# Designing a minibinder for an alpha/beta fold hydrolase

The target is an alpha/beta fold hydrolase from Gammaproteobacteria, possibly just one domain of it. Its binding site combines beta strands with neighbouring helices and loops.

Target sequence: MQPNYSVVTRNNVTIHGSGSNVIMLAHGFGCDQQMWCHLLPYLVEKYKVVLFDYVGCGASDYSAYDTNRYATLDGYAQDVLDICEALNLKDVIFVGHSVSSMIGMRAAIQ

Starting binder, 90 residues: MEEEPEEYGEPIYAVSRIFLVFAIDSDGGRVSIELYDPNGEVIARFFATDPEDPDAIEEFPQLIEQFIDMAVELQKERRQARRRLRRRRS

Backbone model:
């Protein structure tokens, strides 16, 4: 019986910059959102940039890990969709490093 | 937004929350960027060979930024096209 807390907390979502065009940067395996630190300055002048940590990474809520949910990439893709829903994002340009590109594609087809 | 006709042969695009996916991979010192549409088809692919110096990091962000800028322009064009395709029939 878990208390309700937002997807923002679960995935340590952070928002940088502003604007009507939304870029989501998704870290690779073994990383967290800090891997984007050198790219971020180039983007925040023009775009709203959304970063997050997958559950089990960085400053995510590690207690949210669920063996069934994360047995395949679909669970991570659902988390991406949850973030988009929580922030009411649409037409997101998703930039995924390594395995995150596959996660992004699974999210995009849903 | 219209969704009447259900899924039958709908002539309008299905709009997902994610417009485009960039796959960034750096394996063996080689950087590749692949752009995928929402159906998982590769639209574009580029390879960048990093010279062996520390400035590679500086080059890499600029390349990614350029592709993101291009995707934003594509998104803008697609929105305009969709508005015209939303023929005002009826």
């Amino acid at each position: 019986m878990q208390p309700n807390y937002s997807v923002v907390t679960r995935n340590n979502v952070t928002i940088h910059g502003s604007g009507s065009n939304v870029i989501m940067l998704a870290h690779g395996f073994g990383c967290d959102q800090q891997m984007w630190c050198h790219l971020l300055p180039y983007l925040v002048e023009k775009y709203k940039v959304v970063l997050f940590d997958y559950v089990g990474c960085g400053a995510s809520d590690y207690s949210a890990y669920d063996t069934n949910r994360y047995a395949t990439l679909d669970g991570y893709a659902q988390d991406v969709l949850d973030i988009c829903e929580a922030l009411n994002l649409k037409d997101v340009i998703f930039v995924g490093h390594s395995v995150s590109s596959m996660i992004g594609m699974r999210a995009a087809i849903q | 937004m219209e969704e009447e006709p259900e899924e039958y042969g709908e002539p309008i695009y299905a709009v997902s929350r994610i417009f485009l996916v960039f796959a960034i991979d750096s394996d063996g010192g080689r950087v590749s960027i692949e752009l995928y549409d929402p159906n998982g088809e590769v639209i574009a692919r580029f390879f960048a060979t990093d010279p062996e110096d520390p400035d590679a990091i500086e080059e890499f962000p600029q390349l990614i930024e350029q592709f993101i800028d291009m995707a934003v322009e594509l998104q803008k064009e697609r929105r305009q096209a969709r508005r015209r395709l939303r023929r005002r029939r009826s």

The binder pairs a loop and its first strand with the target backbone from Val92 to Ser98, and lays a helix against target Leu39, Tyr42 and Leu43. All structures and effects on binding here are computed, from a prediction model's assessment of the interface, rather than measured.

Each candidate changes binder residues in the template, the best design so far, and is compared with it.

## Candidate 1: Ile24 to Thr, Ile64 to Leu

Problem: What happens when one isoleucine turns polar and another changes its branching?

Solution: The pair is expected to reduce affinity and is dropped. Ile24 rests against target Trp36, Val95 and His97, and Ile64 against target Leu39. The candidate cannot be placed reliably, so its contacts are unknown.

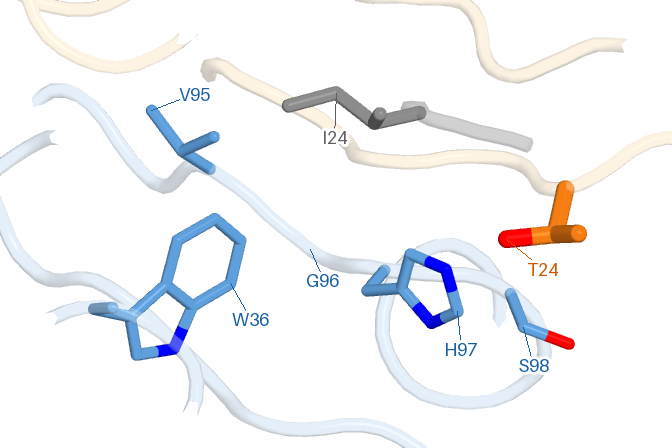
Ile24 to Thr on the template's pose, with the old side chain gray, the new orange, and target residues including Trp36 and His97 blue. The close-ups each come from a single predicted structure, whose polar contacts are dashed; the text goes by what most predictions agree on, which may be fewer bonds.

## Candidate 2: Ser16 to Asp, Ile24 to Thr

Problem: How does the same threonine fare alongside an acidic loop residue?

Solution: It is predicted to be tolerated, and the template stays. The pose shifts: Thr24 only grazes target His97, and Asp16 nears the like charge of target Asp91. New packing by binder Phe19 on target Phe94, Gly104 and Ala108 may compensate.

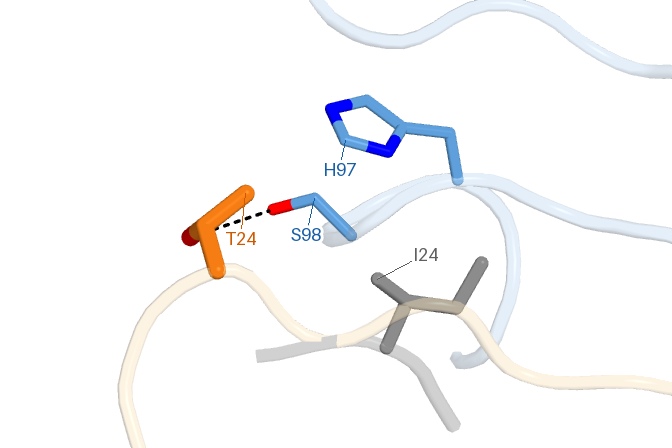
Ile24 to Thr near target His97 and Ser98, with the old binder laid onto the new pose.

## Candidate 3: Tyr8 to Asp, Phe22 to Ile, Ile24 to Val, Asp25 to Ile

Problem: What follows from a more beta-branched first strand and an extra loop acid?

Solution: These changes are expected to enhance affinity and are carried forward. Ile22 still packs against target Ile93 and Val95. Val24 loses target Trp36 and Val95 but keeps its backbone bonds, while positions 8 and 25 have no lasting partners. Contacts do not explain the gain; beta-branched residues may steady the strand.

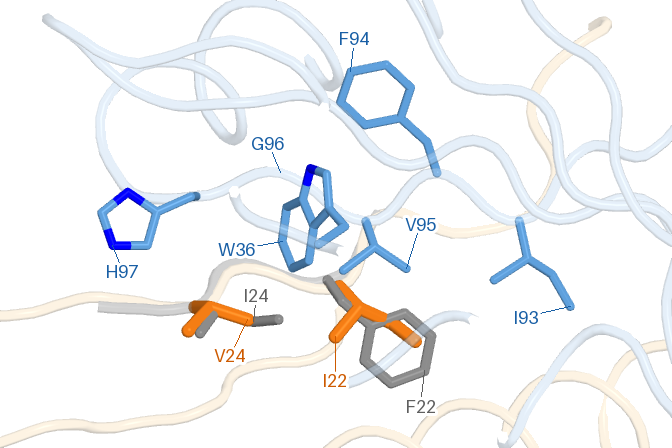
Phe22 to Ile and Ile24 to Val beside target Trp36 and Ile93 through His97.

## Candidate 4: Ser16 to Arg

Problem: Does a positive charge in this loop matter?

Solution: Expected affinity is about unchanged, so serine stays. Ser16 hydrogen-bonds to the backbone of target Ala108. Arg16 instead pairs its backbone with that of target Asp91, without forming a salt bridge, apparently an even trade.

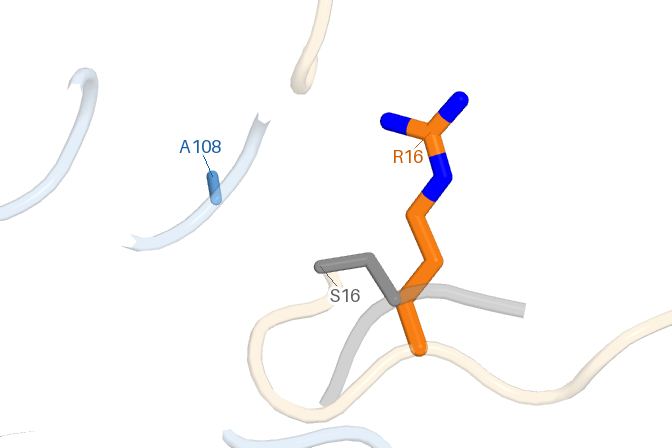
Ser16 to Arg near target Ala108.

## Candidate 5: Ser16 to Val, Phe19 to Leu, Val21 to His, Ala71 to Val

Problem: How does a strand histidine fare together with three aliphatic replacements?

Solution: Far inferior by the score, this candidate is discarded. Val21 nestles among target Phe94, Ser101, Gly104 and Met105, of which His21 retains only Ser101. In the shifted pose, Leu19 takes over the others and position 71 leaves target Ile93. A polar ring probably suits this largely nonpolar patch poorly, though it is not tested alone.

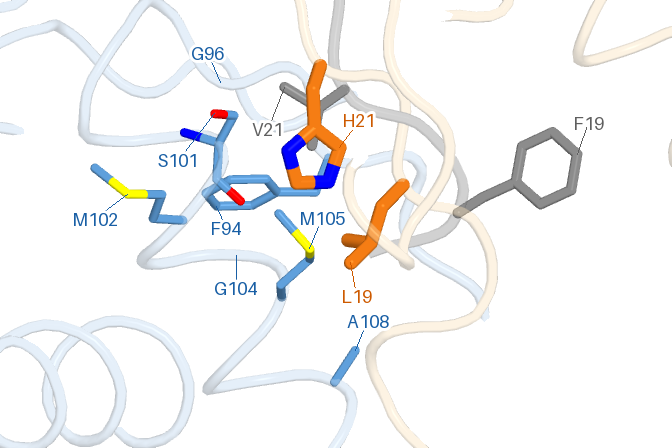
Val21 to His and Phe19 to Leu near target Phe94, Ser101 and Met105, with the old binder laid onto the new pose.

## Candidate 6: Gln62 to Ile

Problem: What does a nonpolar side chain do at this helix position?

Solution: Isoleucine is predicted to be damaging and is not kept. Gln62 both touches and hydrogen-bonds to target Tyr42, whereas Ile62 only touches it. The amide's bond seems to matter.

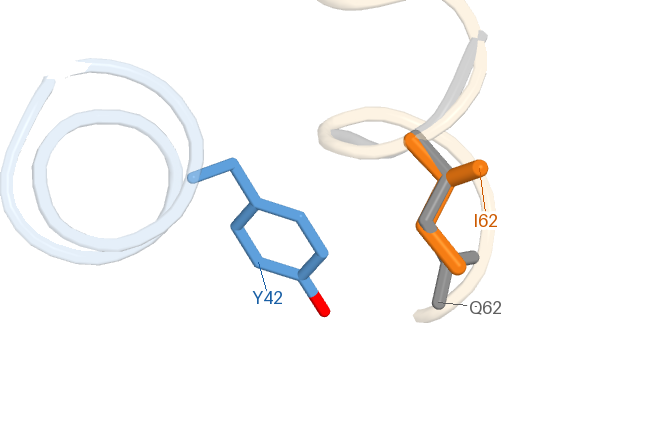
Gln62 to Ile beside target Tyr42.

## Candidate 7: Ser26 to Gln, Pro61 to Ile

Problem: What comes of lengthening a strand residue and replacing a helix proline?

Solution: The result is inferior by the score, so the template stands. Position 26 still skims target His97, and Ile61 keeps proline's contacts with target His38, Leu39 and Tyr42. However, binder Gln62 loses its hold on that tyrosine, suggesting that proline helps position its neighbour.

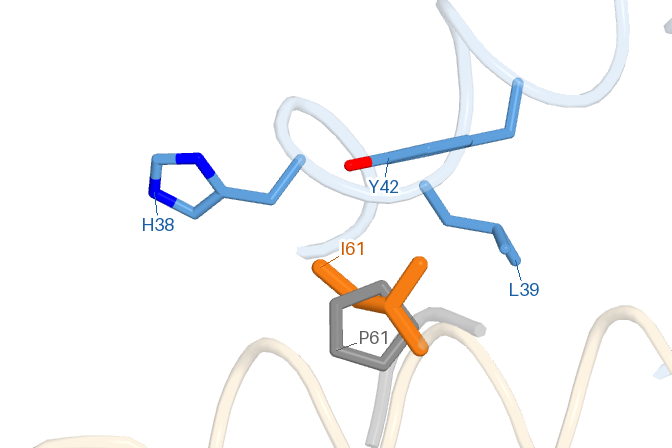
Pro61 to Ile against target His38, Leu39 and Tyr42.

## Candidate 8: Glu65 to Trp

Problem: How does a large aromatic compare with an acid here?

Solution: Tryptophan is expected to reduce affinity, and glutamate remains. Trp65 keeps packing against target Tyr42 and Leu43 and bonds to the former's backbone, but forfeits the salt bridge to target Lys46. Binder Gln62 also loses its hydrogen bond. These polar losses likely outweigh the gain.

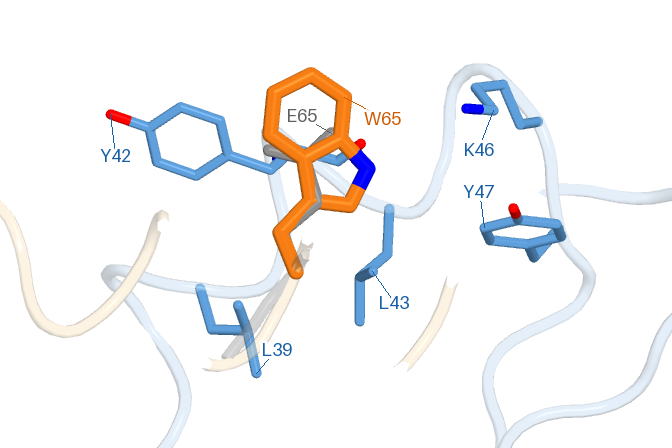
Glu65 to Trp among target Tyr42, Leu43 and Lys46.

## Candidate 9: Gln62 to Tyr

Problem: What happens when the amide becomes a ring with a hydroxyl?

Solution: The change is predicted to be damaging and is set aside. Tyr62 makes no sustained contact with target Tyr42. As with isoleucine, glutamine's hydrogen bond disappears, so its particular reach may be important.

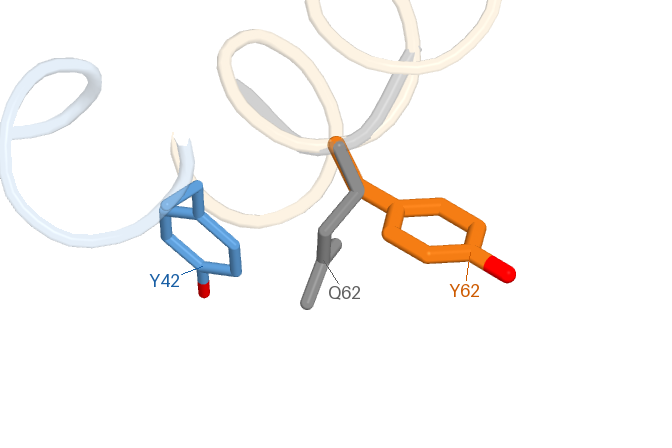
Gln62 to Tyr near target Tyr42.

## Candidate 10: Arg17 to Val, Val21 to Ala

Problem: What is the effect of shortening two interface side chains?

Solution: This is expected to reduce affinity, and neither change survives. Val17 keeps a backbone bond to target Val92 but loses arginine's other contacts, including a salt bridge to target Glu85. Ala21 scarcely reaches target Phe94 and Met105. Either loss could be responsible.

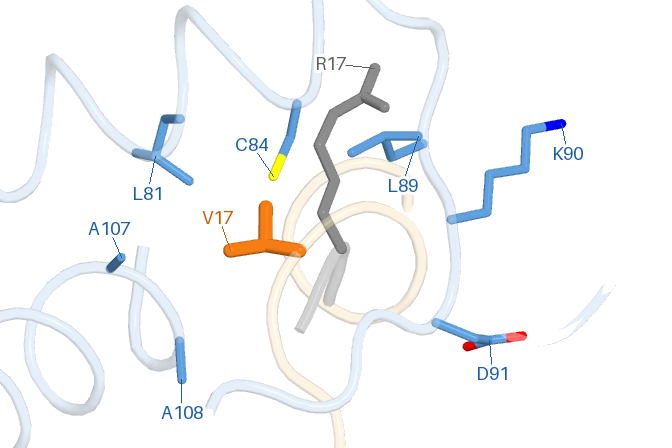
Arg17 to Val near target Leu81, Cys84, Leu89 and Asp91.

## Candidate 11: Ser16 to Val, Pro38 to Ser

Problem: What if one loop gains a branched residue and another loses proline?

Solution: Predicted to be advantageous, the pair enters the template. Val16 trades the bond to target Ala108 for backbone pairing with target Asp91, while position 38 remains peripheral. Binder Leu20 gains a backbone bond to target Val92, and binder Ile57 meets target Met35. Arg16 made the same trade without benefit, so these wider adjustments may matter more.

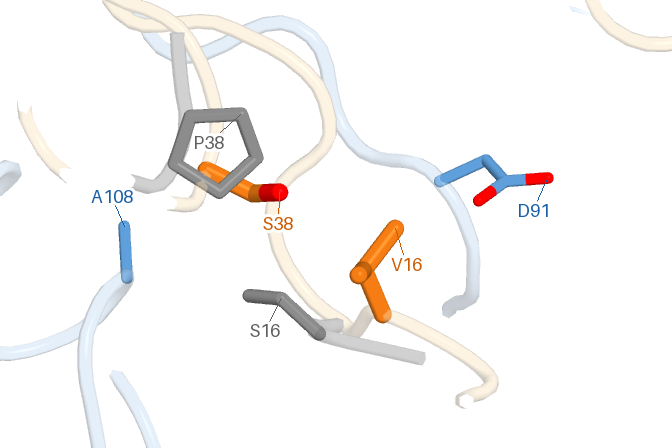
Ser16 to Val and Pro38 to Ser with target Asp91 and Ala108.

## Candidate 12: Glu58 to Asn, Glu65 to Ile

Problem: How does the binder fare with two acids removed?

Solution: It is about equal by the score, and the template is retained. Asn58 loosens contact with target His38. Ile65 keeps target Tyr42 but loses target Leu43 and Lys46. A new bond from binder Arg79 to the backbone of target Ser20 may compensate; the lost salt bridge appears not to be essential.

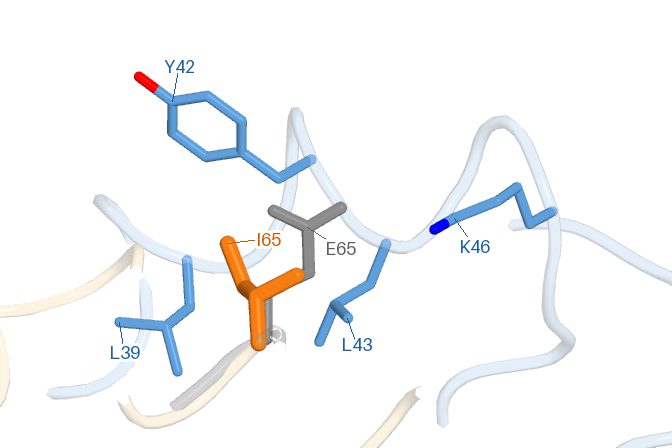
Glu65 to Ile near target Tyr42, Leu43 and Lys46.

## Candidate 13: Ser26 to Asp, Asp37 to Glu

Problem: What results from adding one acid and lengthening another?

Solution: The combination is predicted to be severely damaging and is dropped. Faint contacts with target His97 and Met105 vanish, the pose moves, and binder Val16 and Arg17 lose backbone pairing with target Asp91. The small local losses do not explain so large an effect.

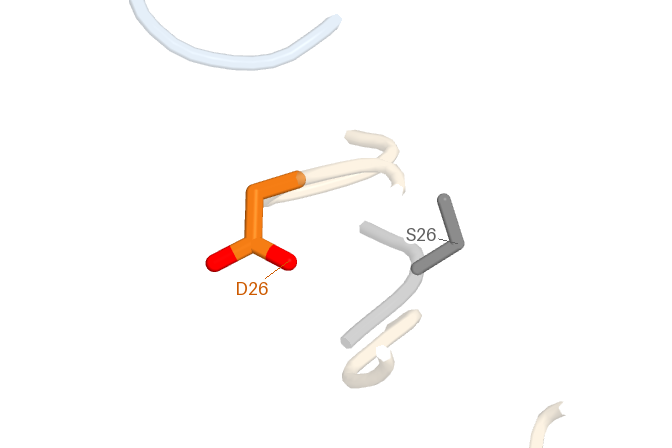
Ser26 to Asp, with the old binder laid onto the new pose and no target residue close enough to draw.

## Candidate 14: Ser26 to Ala, Glu58 to Phe, Val72 to Glu, Arg78 to Glu

Problem: What do two helix acids and two nonpolar replacements bring?

Solution: They are expected to reduce affinity greatly, leaving the template unchanged. No dependable pose emerges. Val72 lies against target Asn21, Tyr47 and Ile93, where burying a charge could be costly, but no single change can be blamed.

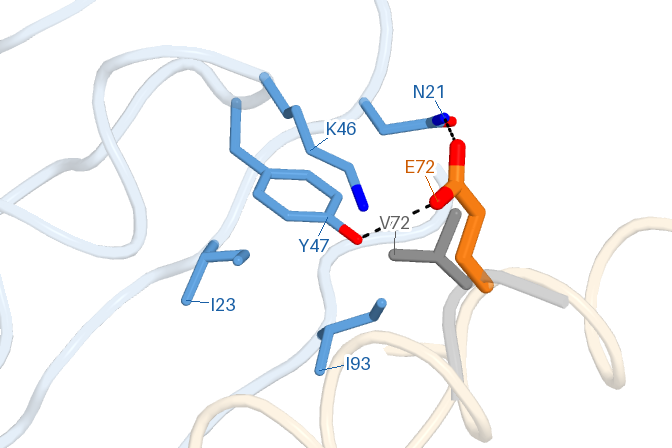
Val72 to Glu near target Asn21, Tyr47 and Ile93.

## Candidate 15: Phe19 to Ser, Val72 to Ala

Problem: How do smaller residues in the loop and helix perform?

Solution: This candidate is superior by the score and becomes the template. Ser19 preserves phenylalanine's contacts and adds a hydrogen bond to target Asp91, plausibly a better partner for a hydroxyl than for a ring. Ala72 retains only target Tyr47, while binder Leu20 picks up target Ile93. The two contributions cannot be separated.

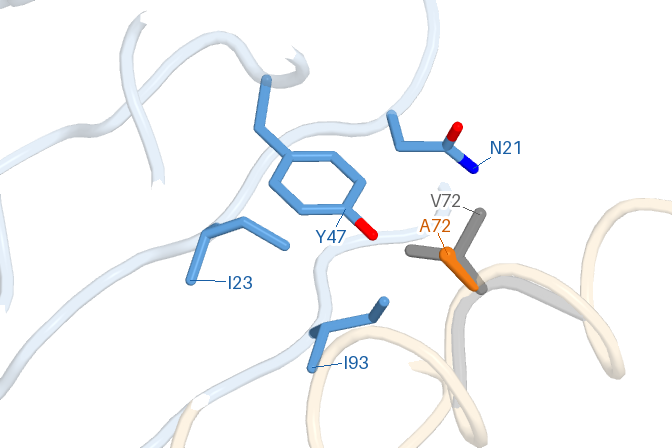
Val72 to Ala beside target Asn21, Tyr47 and Ile93.

## Candidate 16: Leu20 to Phe

Problem: What does an aromatic ring do at this strand position?

Solution: Phenylalanine is expected to enhance affinity and is adopted. It keeps backbone pairing with target Phe94 but loses target Val92 and Ile93, and binder Ser19 loses its new hydrogen bond. The benefit may be indirect: binder Val21 regains target Gly104, and binder Ile57 regains target Met35 and Trp36.

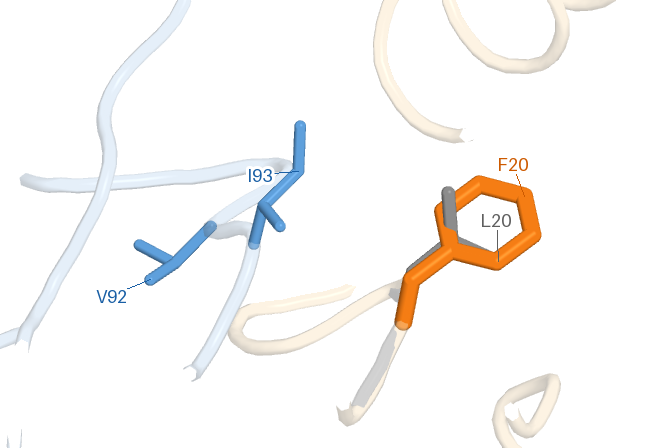
Leu20 to Phe near target Val92 and Ile93.

## Candidate 17: Arg17 to Phe, Val24 to Gln, Asp69 to Met, Ala71 to Val

Problem: What if two charges turn nonpolar, a valine turns polar and an alanine grows?

Solution: The set is predicted to be highly damaging and is rejected. With no trustworthy pose, the cause is uncertain. Met69 cannot reproduce aspartate's salt bridge to target Lys46 and is a poor hydrogen-bond partner for target Tyr47. Phe17 and Gln24 may also disturb the backbone pairing.

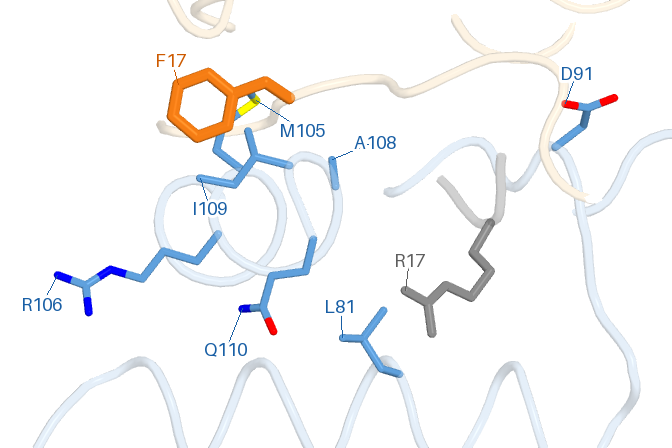
Arg17 to Phe on the template's pose, near target Leu81, Asp91 and Gln110.

## The resulting design

Candidate 16 is the best overall, far superior to the start by the score. Its new residues are Asp8, Val16, Ser19, Phe20, Ile22, Val24, Ile25, Ser38 and Ala72.

Final sequence: MEEEPEEDGEPIYAVVRISFVIAVISDGGRVSIELYDSNGEVIARFFATDPEDPDAIEEFPQLIEQFIDMAAELQKERRQARRRLRRRRS

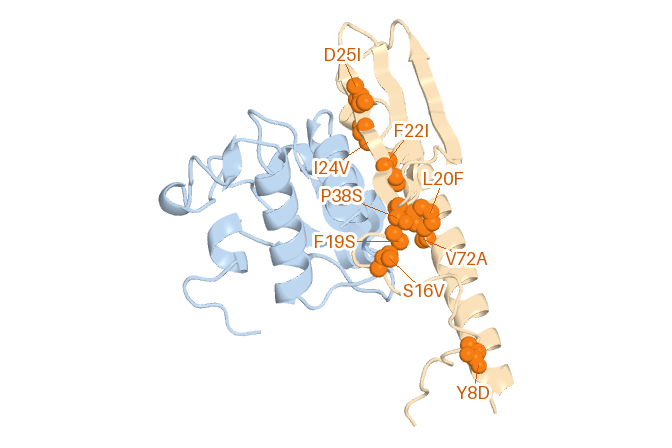
The final complex, with the target pale blue, the binder pale orange and changed side chains as orange spheres.

## What this target wants

The predictions favor backbone pairing between binder positions 16 to 24 and target Asp91 to Ser98, with phenylalanine at 20 and beta-branched residues at 22 and 24. Nonpolar binder Ile18 and Val21 cover the patch around target Phe94, while binder Arg17 supplies both packing and hydrogen bonds.

Along the binder helix, they favor Pro61 and Gln62 beside target Tyr42, aliphatic residues at 64 and 68, and acids facing target Lys46, although Glu65 can be replaced in some settings. Small residues at binder 19 and 72 are favored as a pair.

The modelled results argue against isoleucine or tyrosine at binder 62 and tryptophan at 65. Less certainly, because the changes come in groups, they also discourage histidine or alanine at 21, acids at 26 or 72, and nonpolar replacements for Arg17 or Asp69.